# Reading an antibody interface on a polymerase-like domain

The surface covered by this antibody Fv spans helices, strands and loops of a DNA polymerase beta-like region from Bacillota, mixing aromatic, aliphatic and charged side chains. All structures here are predicted, and each outcome is computed from them rather than measured.

Target sequence: MPQGPNIVTPIVQAFLSALAAQGIQVERAMLFGSWARGEAKEGSDIDLLVVSPDFSGMPAWRRWEVLGKAAAQVMEPVEALAYSPEELDLCLEREGNFVRHVLTREQTIDYVGKSSEEEARAD

Starting design: VH: QVQLVQSGAEVKKPGSSVKVSCKASGGRFIIRLTSWVRQAPGQGLEWMGGILLVYDYENYAQKFQGRVTITADESTSTAYMELSSLRSEDTAVYYCARNHYIYFIYMLGVWGKGTTVTVSS VL: QSVLTQPPSVSAAPGQKVTISCSGSSSNFGSGSISWYQQLPGTAPKLLIYDSSKRASGIPDRFSGSKSGTSATLGITGLQTGDEADYYCGTLDKSEDLAAVFGGGTKLTVL

The predicted pose of the binder on its target:
């Protein structure tokens, strides 16, 4: 039976906490893939796109170490792609880019980002 | 299960180029690093470079910088390694390898069977 | 010359235990993870150990790995004649801007 995204919410939150413990404050954490579509089966990879200014200037090998440590702590198949906000903007400008495809063509759930209404109420 | 299928053996003259292919069966080609590793007769393993499409990332060992080009075709899930200005010292078996786990890129869990390249006049 | 140093050969009798060492520098070894590969004659390398001590899928528990400082060890117990192979350690070489590096290899002979 396919499973919905509510099942992985505690895992995503634990993963983000594990990133925060390493000094990575995530601004966007967008679930995509089968879990976001409600089509996941038990053991399906948990596909995330995480965005943080703390990734700016960070070499790729360091990002892989940080993400891998967080994934190991939650002991679940979290497959995260890590971008800075600037890098994400560049992806969104490129026709045919994978990240752009995910964010414009697939259903996603953002665990961190504020809604437009919440931002409008801020002073 | 991922399998890597490489192109066949090649015999080349010094000064020419060779291009070896590596076709991946199984998913997630765009988010996995494909590495190229060579082994000269009687010698150890030598990492040449790798490509990771999701980040538009490629990197080469300094020894090969300027002579090796690694490319990939997402539509066919195939990576390529081209080595130019061949010398007899380039005679080796050329392997493609892929990390199994997205974060451990140096953990080469899947290997092709190798492509023998012989450089002789 | 390899950045990671391994003995060129080791030997032991069937049923015995052998260890294979791998030594590096702080730039490529300190906090880095170590992998171990088995290469049987005429075949591609096969991953045995990743993340310094974790066995790859399907690898029997008589293969073990450990790391301390700039030294790593592959242990093989209950040696079988089918274990005759070349063994390589590998790691990420941060000094070469994210390049994989291998040890020079160790030939295991089962006598």
């Amino acid at each position: 039976m396919p499973q919905g995204p509510n099942i992985v919410t505690p895992i995503v939150q634990a993963f983000l906490s594990a990133l925060a413990a390493q000094g990575i404050q995530v601004e966007r954490a967008m679930l995509f893939g089968s879990w976001a579509r409600g089509e996941a089966k038990e053991g399906s990879d948990i596909d995330l796109l995480v965005v943080s200014p703390d990734f700016s200037g960070m070499p790729a090998w360091r990002r892989w170490e940080v993400l891998g440590k967080a994934a190991a702590q939650v002991m679940e198949p979290v497959e995260a792609l890590a971008y800075s906000p600037e890098e994400l903007d560049l992806c969104l400008e490129r026709e045919g880019n994978f990240v752009r495809h995910v964010l414009t063509r697939e259903q996603t759930i953002d665990y961190v980002g504020k809604s437009s209404e919440e931002e409008a109420r801020a002073d | 299960q991922v399998q890597l299928v490489q192109s066949g053996a090649e015999v080349k003259k010094p000064g020419s180029s060779v291009k070896v292919s590596c076709k991946a069966s199984g998913g997630r080609f765009i988010i996995r690093l494909t590495s190229w590793v060579r082994q000269a007769p009687g010698q150890g393993l030598e990492w040449m470079g790798g490509i990771l499409l999701v980040y538009d990332y490629e990197n080469y060992a300094q020894k090969f910088q300027g002579r090796v080009t690694i490319t990939a075709d997402e539509s066919t899930s195939t990576a390529y390694m081209e080595l130019s200005s061949l010398r007899s010292e380039d005679t080796a078996v050329y392997y493609c390898a892929r990390n199994h786990y997205i974060y451990f890129i140096y953990m080469l869990g899947v290997w092709g069977k190798g492509t023998t390249v012989t450089v002789s006049s | 010359q390899s950045v990671l140093t391994q003995p060129p050969s080791v030997s032991a009798a069937p049923g015995q235990k052998v260890t294979i060492s791998c030594s590096g520098s702080s730039s490529n070894f300190g906090s880095g993870s170590i992998s171990w590969y088995q290469q049987l004659p005429g075949t591609a390398p096969k991953l045995l150990i990743y993340d310094s001590s974790k066995r790859a899928s399907g690898i029997p528990d008589r293969f073990s790995g450990s790391k301390s400082g700039t030294s790593a060890t592959l242990g093989i117990t209950g040696l079988q004649t089918g274990d005759e192979a070349d063994y390589y350690c590998g790691t990420l070489d941060k000094s070469e801007d994210l390049a994989a590096v291998f040890g020079g290899g160790t030939k295991l002979t089962v006598l």

H: and L: mark the binder's heavy and light chains, and unprefixed residues belong to the target. Numbering is sequential along each chain. Each variant is compared with the working design, the best so far.

## 1. L:Lys94Asp

In CDR-L3, L:Lys94 rests against Trp61 and forms a salt bridge with Glu65. What does reversing its charge do?

Result: The variant ranks lower and is dropped. Aspartate only grazes Trp61 and loses the bridge; it is probably too short for the ring and repelled by Glu65.

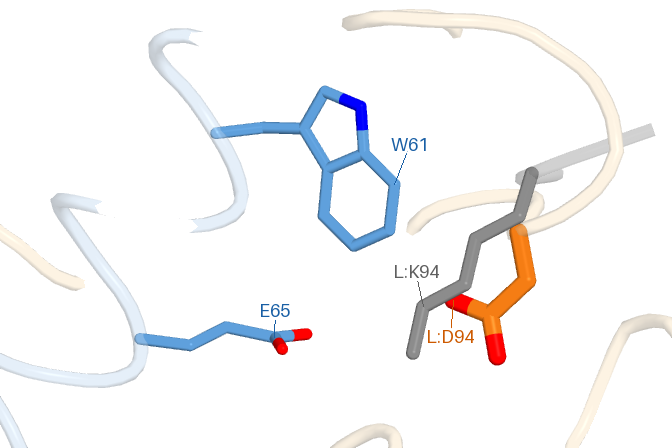
L:Lys94Asp beside Trp61 and Glu65, with the old side chain gray, the new one orange and target residues blue. Here and below, any dashes link polar atoms that lie close in one sampled model; the text goes by what most predictions agree on, which may be fewer bonds.

## 2. H:Leu52Val

H:Leu52 in CDR-H2 lies against the helical Trp64. How does the smaller valine compare?

Result: The ranking holds steady, so leucine stays. Valine still reaches Trp64, apparently supplying enough nonpolar surface.

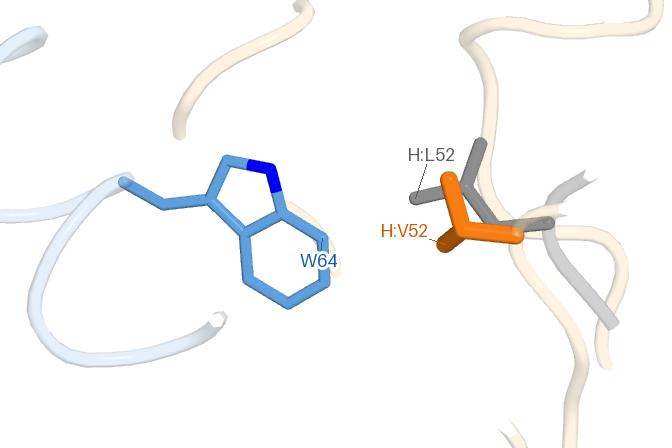
H:Leu52Val with Trp64.

## 3. H:Arg28His and H:Asp56Asn

H:Arg28 in CDR-H1 forms salt bridges with Asp47 and Glu79, while H:Asp56 in CDR-H2 pairs with Arg94. What happens with largely neutral replacements?

Result: This pair underperforms in silico and is discarded. Histidine and asparagine merely brush those partners. Lost charge pairing is the likely cause, though neither mutation can be singled out.

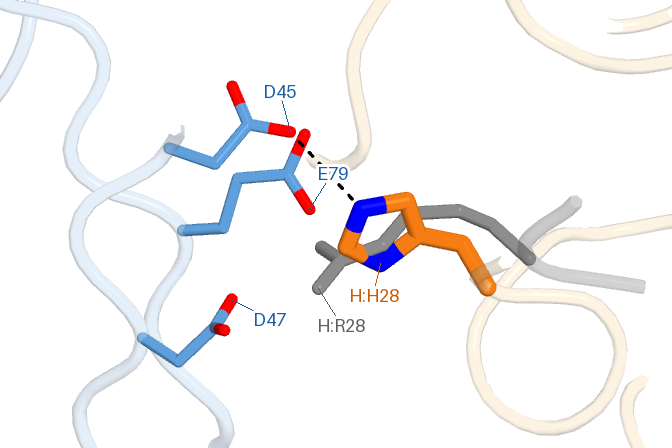
H:Arg28His with Asp45, Asp47 and Glu79.

## 4. H:Asp56Glu and L:Leu98Gly

H:Asp56 pairs with Arg94, and L:Leu98 in CDR-L3 leans on Trp61. What follows from lengthening the first side chain and removing the second?

Result: The variant outperforms the start in silico and becomes the working design. Glutamate keeps the bridge. Glycine hardly meets Trp61, but L:Leu92 now does, while H:Tyr57 reaches Ala60 and H:Ile31 reaches Leu81. Removing leucine may let neighbors settle closer, although the mutations' effects are not separated here.

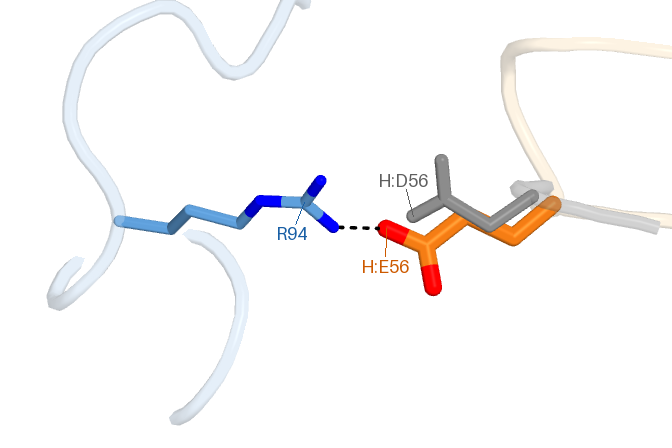
H:Asp56Glu with Arg94.

## 5. H:Ile31Phe

H:Ile31 in CDR-H1 contacts Leu81 and Phe98. How does an aromatic ring fare there?

Result: It ranks higher and is carried forward. Phenylalanine keeps the Phe98 contact but not the one with Leu81. H:Arg28 gains contacts with Asp45 and Glu79, and H:Tyr55 meets Trp64, while H:Val54 loses its backbone hydrogen bond to Tyr83. The ring may suit Phe98 better and reseat the surrounding loops.

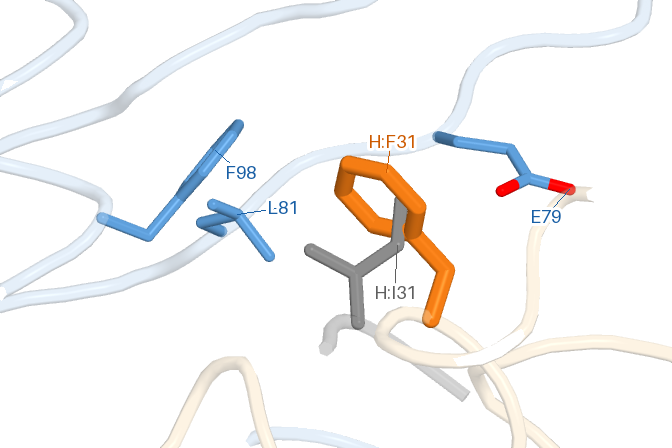
H:Ile31Phe with Glu79, Leu81 and Phe98.

## 6. H:Ile105Pro

H:Ile105 in CDR-H3 also touches Trp64. What is the effect of a backbone-restricting proline?

Result: The two rank about equally, and isoleucine remains. Proline's nonpolar ring preserves the contact, and the loop seems to accommodate it.

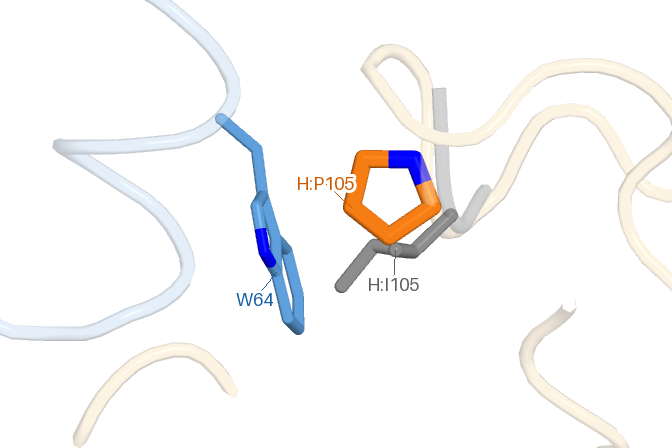
H:Ile105Pro with Trp64.

## 7. H:Leu52Trp and L:Asp97Glu

H:Leu52 sits against Trp64, while L:Asp97 in CDR-L3 skims Pro59 and Trp61. What if both grow?

Result: The combination underperforms in silico and is set aside. Tryptophan still meets Trp64, and glutamate skims only Trp61. Crowding by the large ring is possible, but the contacts offer no clear explanation.

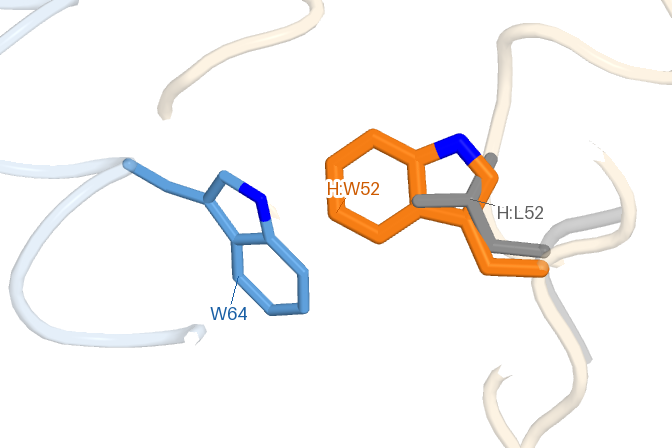
H:Leu52Trp with Trp64.

## 8. H:Phe31Val and L:Ser31Asn

H:Phe31 rests on Phe98, whereas L:Ser31 in CDR-L1 has no lasting target contact. How do valine and asparagine compare?

Result: They rank lower, leaving the working design unchanged. Valine retains the Phe98 contact and asparagine grazes Glu65. H:Arg28 no longer rests against Asp45, and the H:Val54 bond to Tyr83 returns. This partial reversal of variant 5 fits a preference for the ring, though asparagine may contribute.

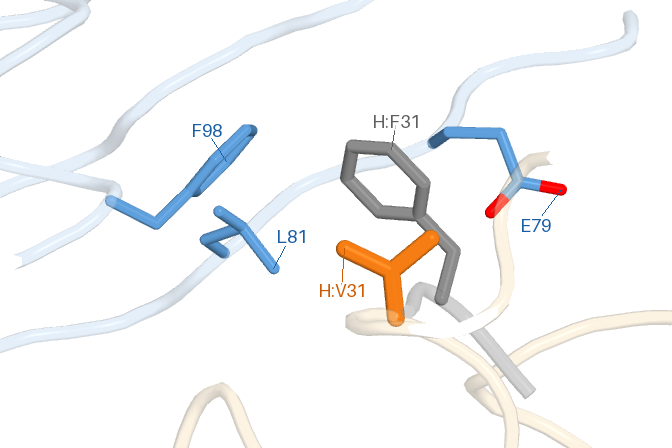
H:Phe31Val with Glu79, Leu81 and Phe98.

## 9. H:Leu33Ala

H:Leu33 in CDR-H1 makes no consistent contact with the target. What does trimming it do?

Result: The ranking barely moves, and leucine is kept. Alanine likewise stays clear of the target, which probably explains the tolerance, although H:Phe31 now reaches Leu81.

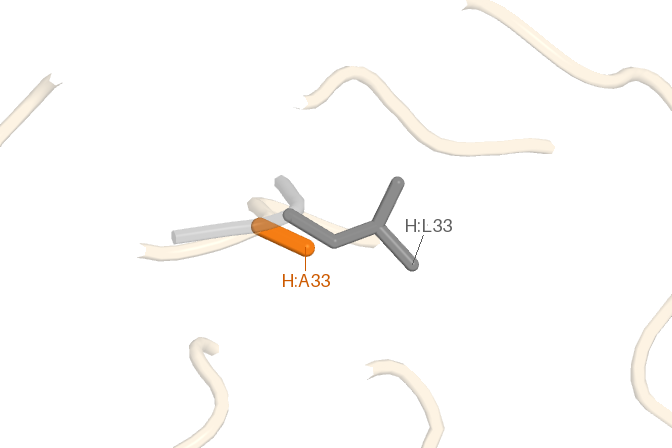
H:Leu33Ala, with no target residue near enough to draw.

## 10. H:Tyr101Ser

H:Tyr101 in CDR-H3 hydrogen-bonds to the Val78 backbone and lies against Glu79. How does a small hydroxyl side chain perform?

Result: It performs about as well in silico and is not adopted. Serine loses both contacts, while H:Phe31 picks up the target's Phe32. The tyrosine may add little, or the new contact may compensate.

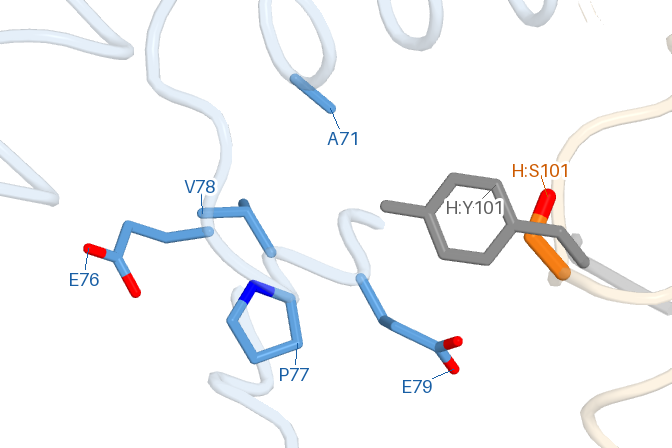
H:Tyr101Ser with Ala71, Glu76, Pro77, Val78 and Glu79.

## 11. H:Tyr101Ala

With H:Tyr101 still touching Val78 and Glu79, what happens if both ring and hydroxyl go?

Result: The rank is essentially unchanged, so tyrosine stays. Alanine makes no stable contact, and H:Ile102 also leaves Glu79. Taken with serine, this suggests that the tyrosine's contacts are dispensable.

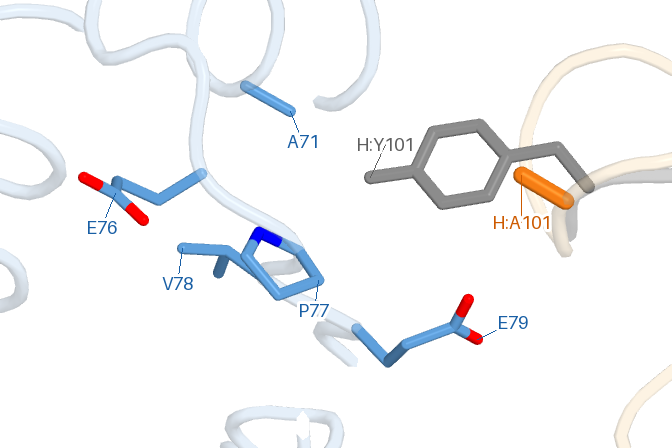
H:Tyr101Ala with Ala71, Glu76, Pro77, Val78 and Glu79.

## 12. H:Glu56Asp

H:Glu56 forms a salt bridge with Arg94. What does restoring the shorter acid do?

Result: The variant ranks about level, and glutamate is retained. Aspartate keeps the bridge, and H:Ile102 gains a backbone hydrogen bond with Gly68. Either length seems adequate, hinting that L:Leu98Gly drove the gain in variant 4, although the background now differs.

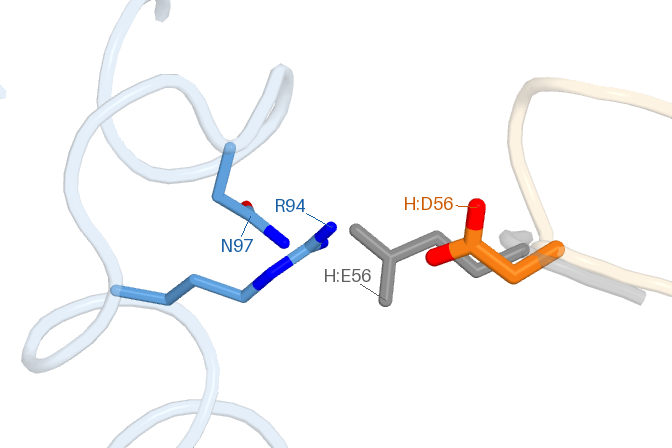
H:Glu56Asp with Arg94 and Asn97.

## 13. H:Leu52Ile and H:Tyr103Thr

H:Leu52 contacts Trp64. H:Tyr103 in CDR-H3 lies across Leu67, Gly68, Ala71, Val78 and Glu79, hydrogen-bonding to the Val78 and Ala80 backbones. How do these replacements fare?

Result: Together they rank lower and are not kept. Isoleucine still meets Trp64. Threonine touches Leu67 and Ala80 and hydrogen-bonds with the Gly68 and Val78 backbones, but loses Ala71, Glu79 and the Ala80 bond. H:Arg28 also loses its Glu79 bridge. Since valine is tolerated at H:52, the missing tyrosine, which spans helix and strand, is the likelier but unconfirmed cause.

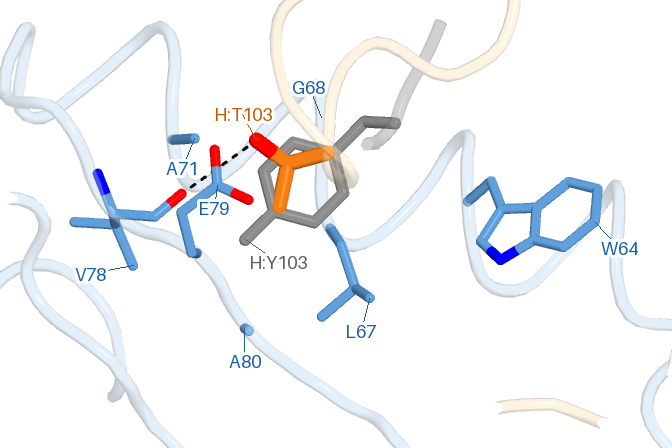
H:Tyr103Thr with Trp64, Leu67, Gly68, Ala71, Val78, Glu79 and Ala80.

## 14. H:Ile102Val and L:Gly98Glu

H:Ile102 in CDR-H3 rests against Glu79, and L:Gly98 scarcely reaches Trp61. What comes of shrinking one and enlarging the other?

Result: No clear difference emerges, and neither mutation is carried forward. Valine holds the Glu79 contact, and glutamate lies against Trp61. L:Lys94 regains its Glu65 bridge, absent from the working design, while H:Tyr55 leaves Trp64. These shifts may offset each other, and glycine appears not to be essential.

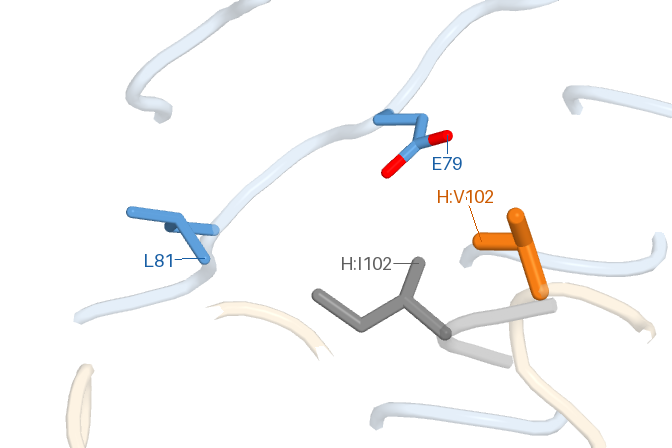
H:Ile102Val with Glu79 and Leu81.

## 15. H:Arg28His

H:Arg28 now rests against Asp45 and forms salt bridges with Asp45, Asp47 and Glu79. What does histidine do on its own?

Result: It ranks far lower and is rejected. Histidine only brushes Asp45, and all these bridges vanish. Shorter and mostly uncharged, it probably cannot satisfy the acidic cluster, in line with variant 3.

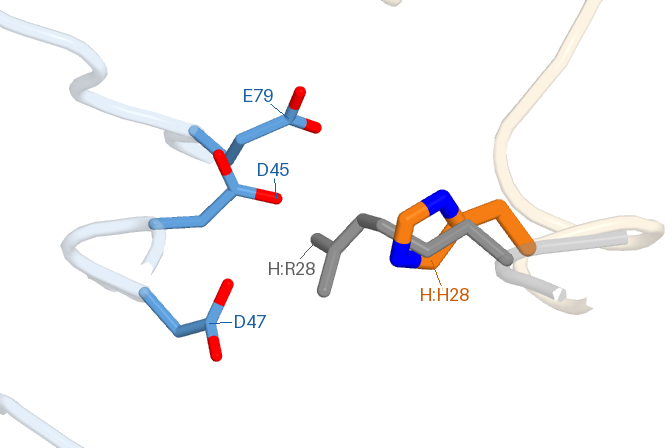
H:Arg28His with Asp45, Asp47 and Glu79.

## The resulting design

Variant 5 is the best overall, carrying H:Ile31Phe, H:Asp56Glu and L:Leu98Gly. It far outperforms the start in silico, and its interface is predicted with confidence.

Final design: VH: QVQLVQSGAEVKKPGSSVKVSCKASGGRFIFRLTSWVRQAPGQGLEWMGGILLVYEYENYAQKFQGRVTITADESTSTAYMELSSLRSEDTAVYYCARNHYIYFIYMLGVWGKGTTVTVSS VL: QSVLTQPPSVSAAPGQKVTISCSGSSSNFGSGSISWYQQLPGTAPKLLIYDSSKRASGIPDRFSGSKSGTSATLGITGLQTGDEADYYCGTLDKSEDGAAVFGGGTKLTVL

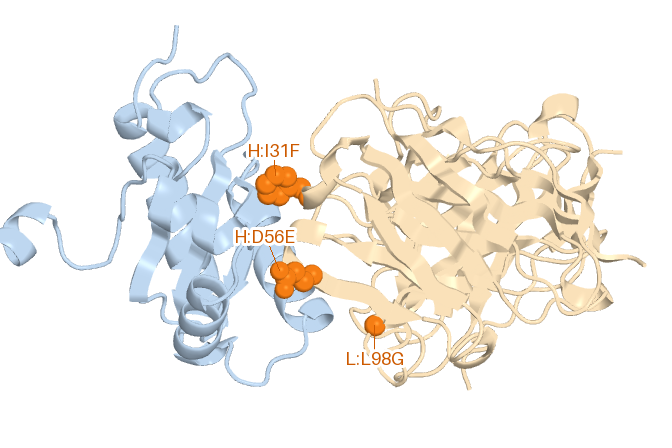
The whole final complex, with the target pale blue, the binder pale orange and side chains differing from the start as orange spheres.

## What this target wants

The predictions most clearly favor a long, positive side chain at H:28, where arginine meets Asp45, Asp47 and Glu79. They also favor phenylalanine at H:31 against Phe98. Paired mutations give weaker support for tyrosine at H:103, between helix and strand, and for an acid of either length at H:56, facing Arg94.

Trp64 accepts modest nonpolar partners: leucine or valine at H:52, and isoleucine or proline at H:105. Near Trp61, lysine is preferred to aspartate at L:94, while glycine at L:98 is plausibly helpful. H:33 and H:101 tolerate small side chains. H:Ile30, H:Arg32, H:Val54, H:Tyr55, H:Tyr57 and L:Leu92 also form the modelled interface but remain untested.

For predicted binding, avoid histidine at H:28 and aspartate at L:94, and be cautious about tryptophan at H:52 or smaller residues at H:31 and H:103.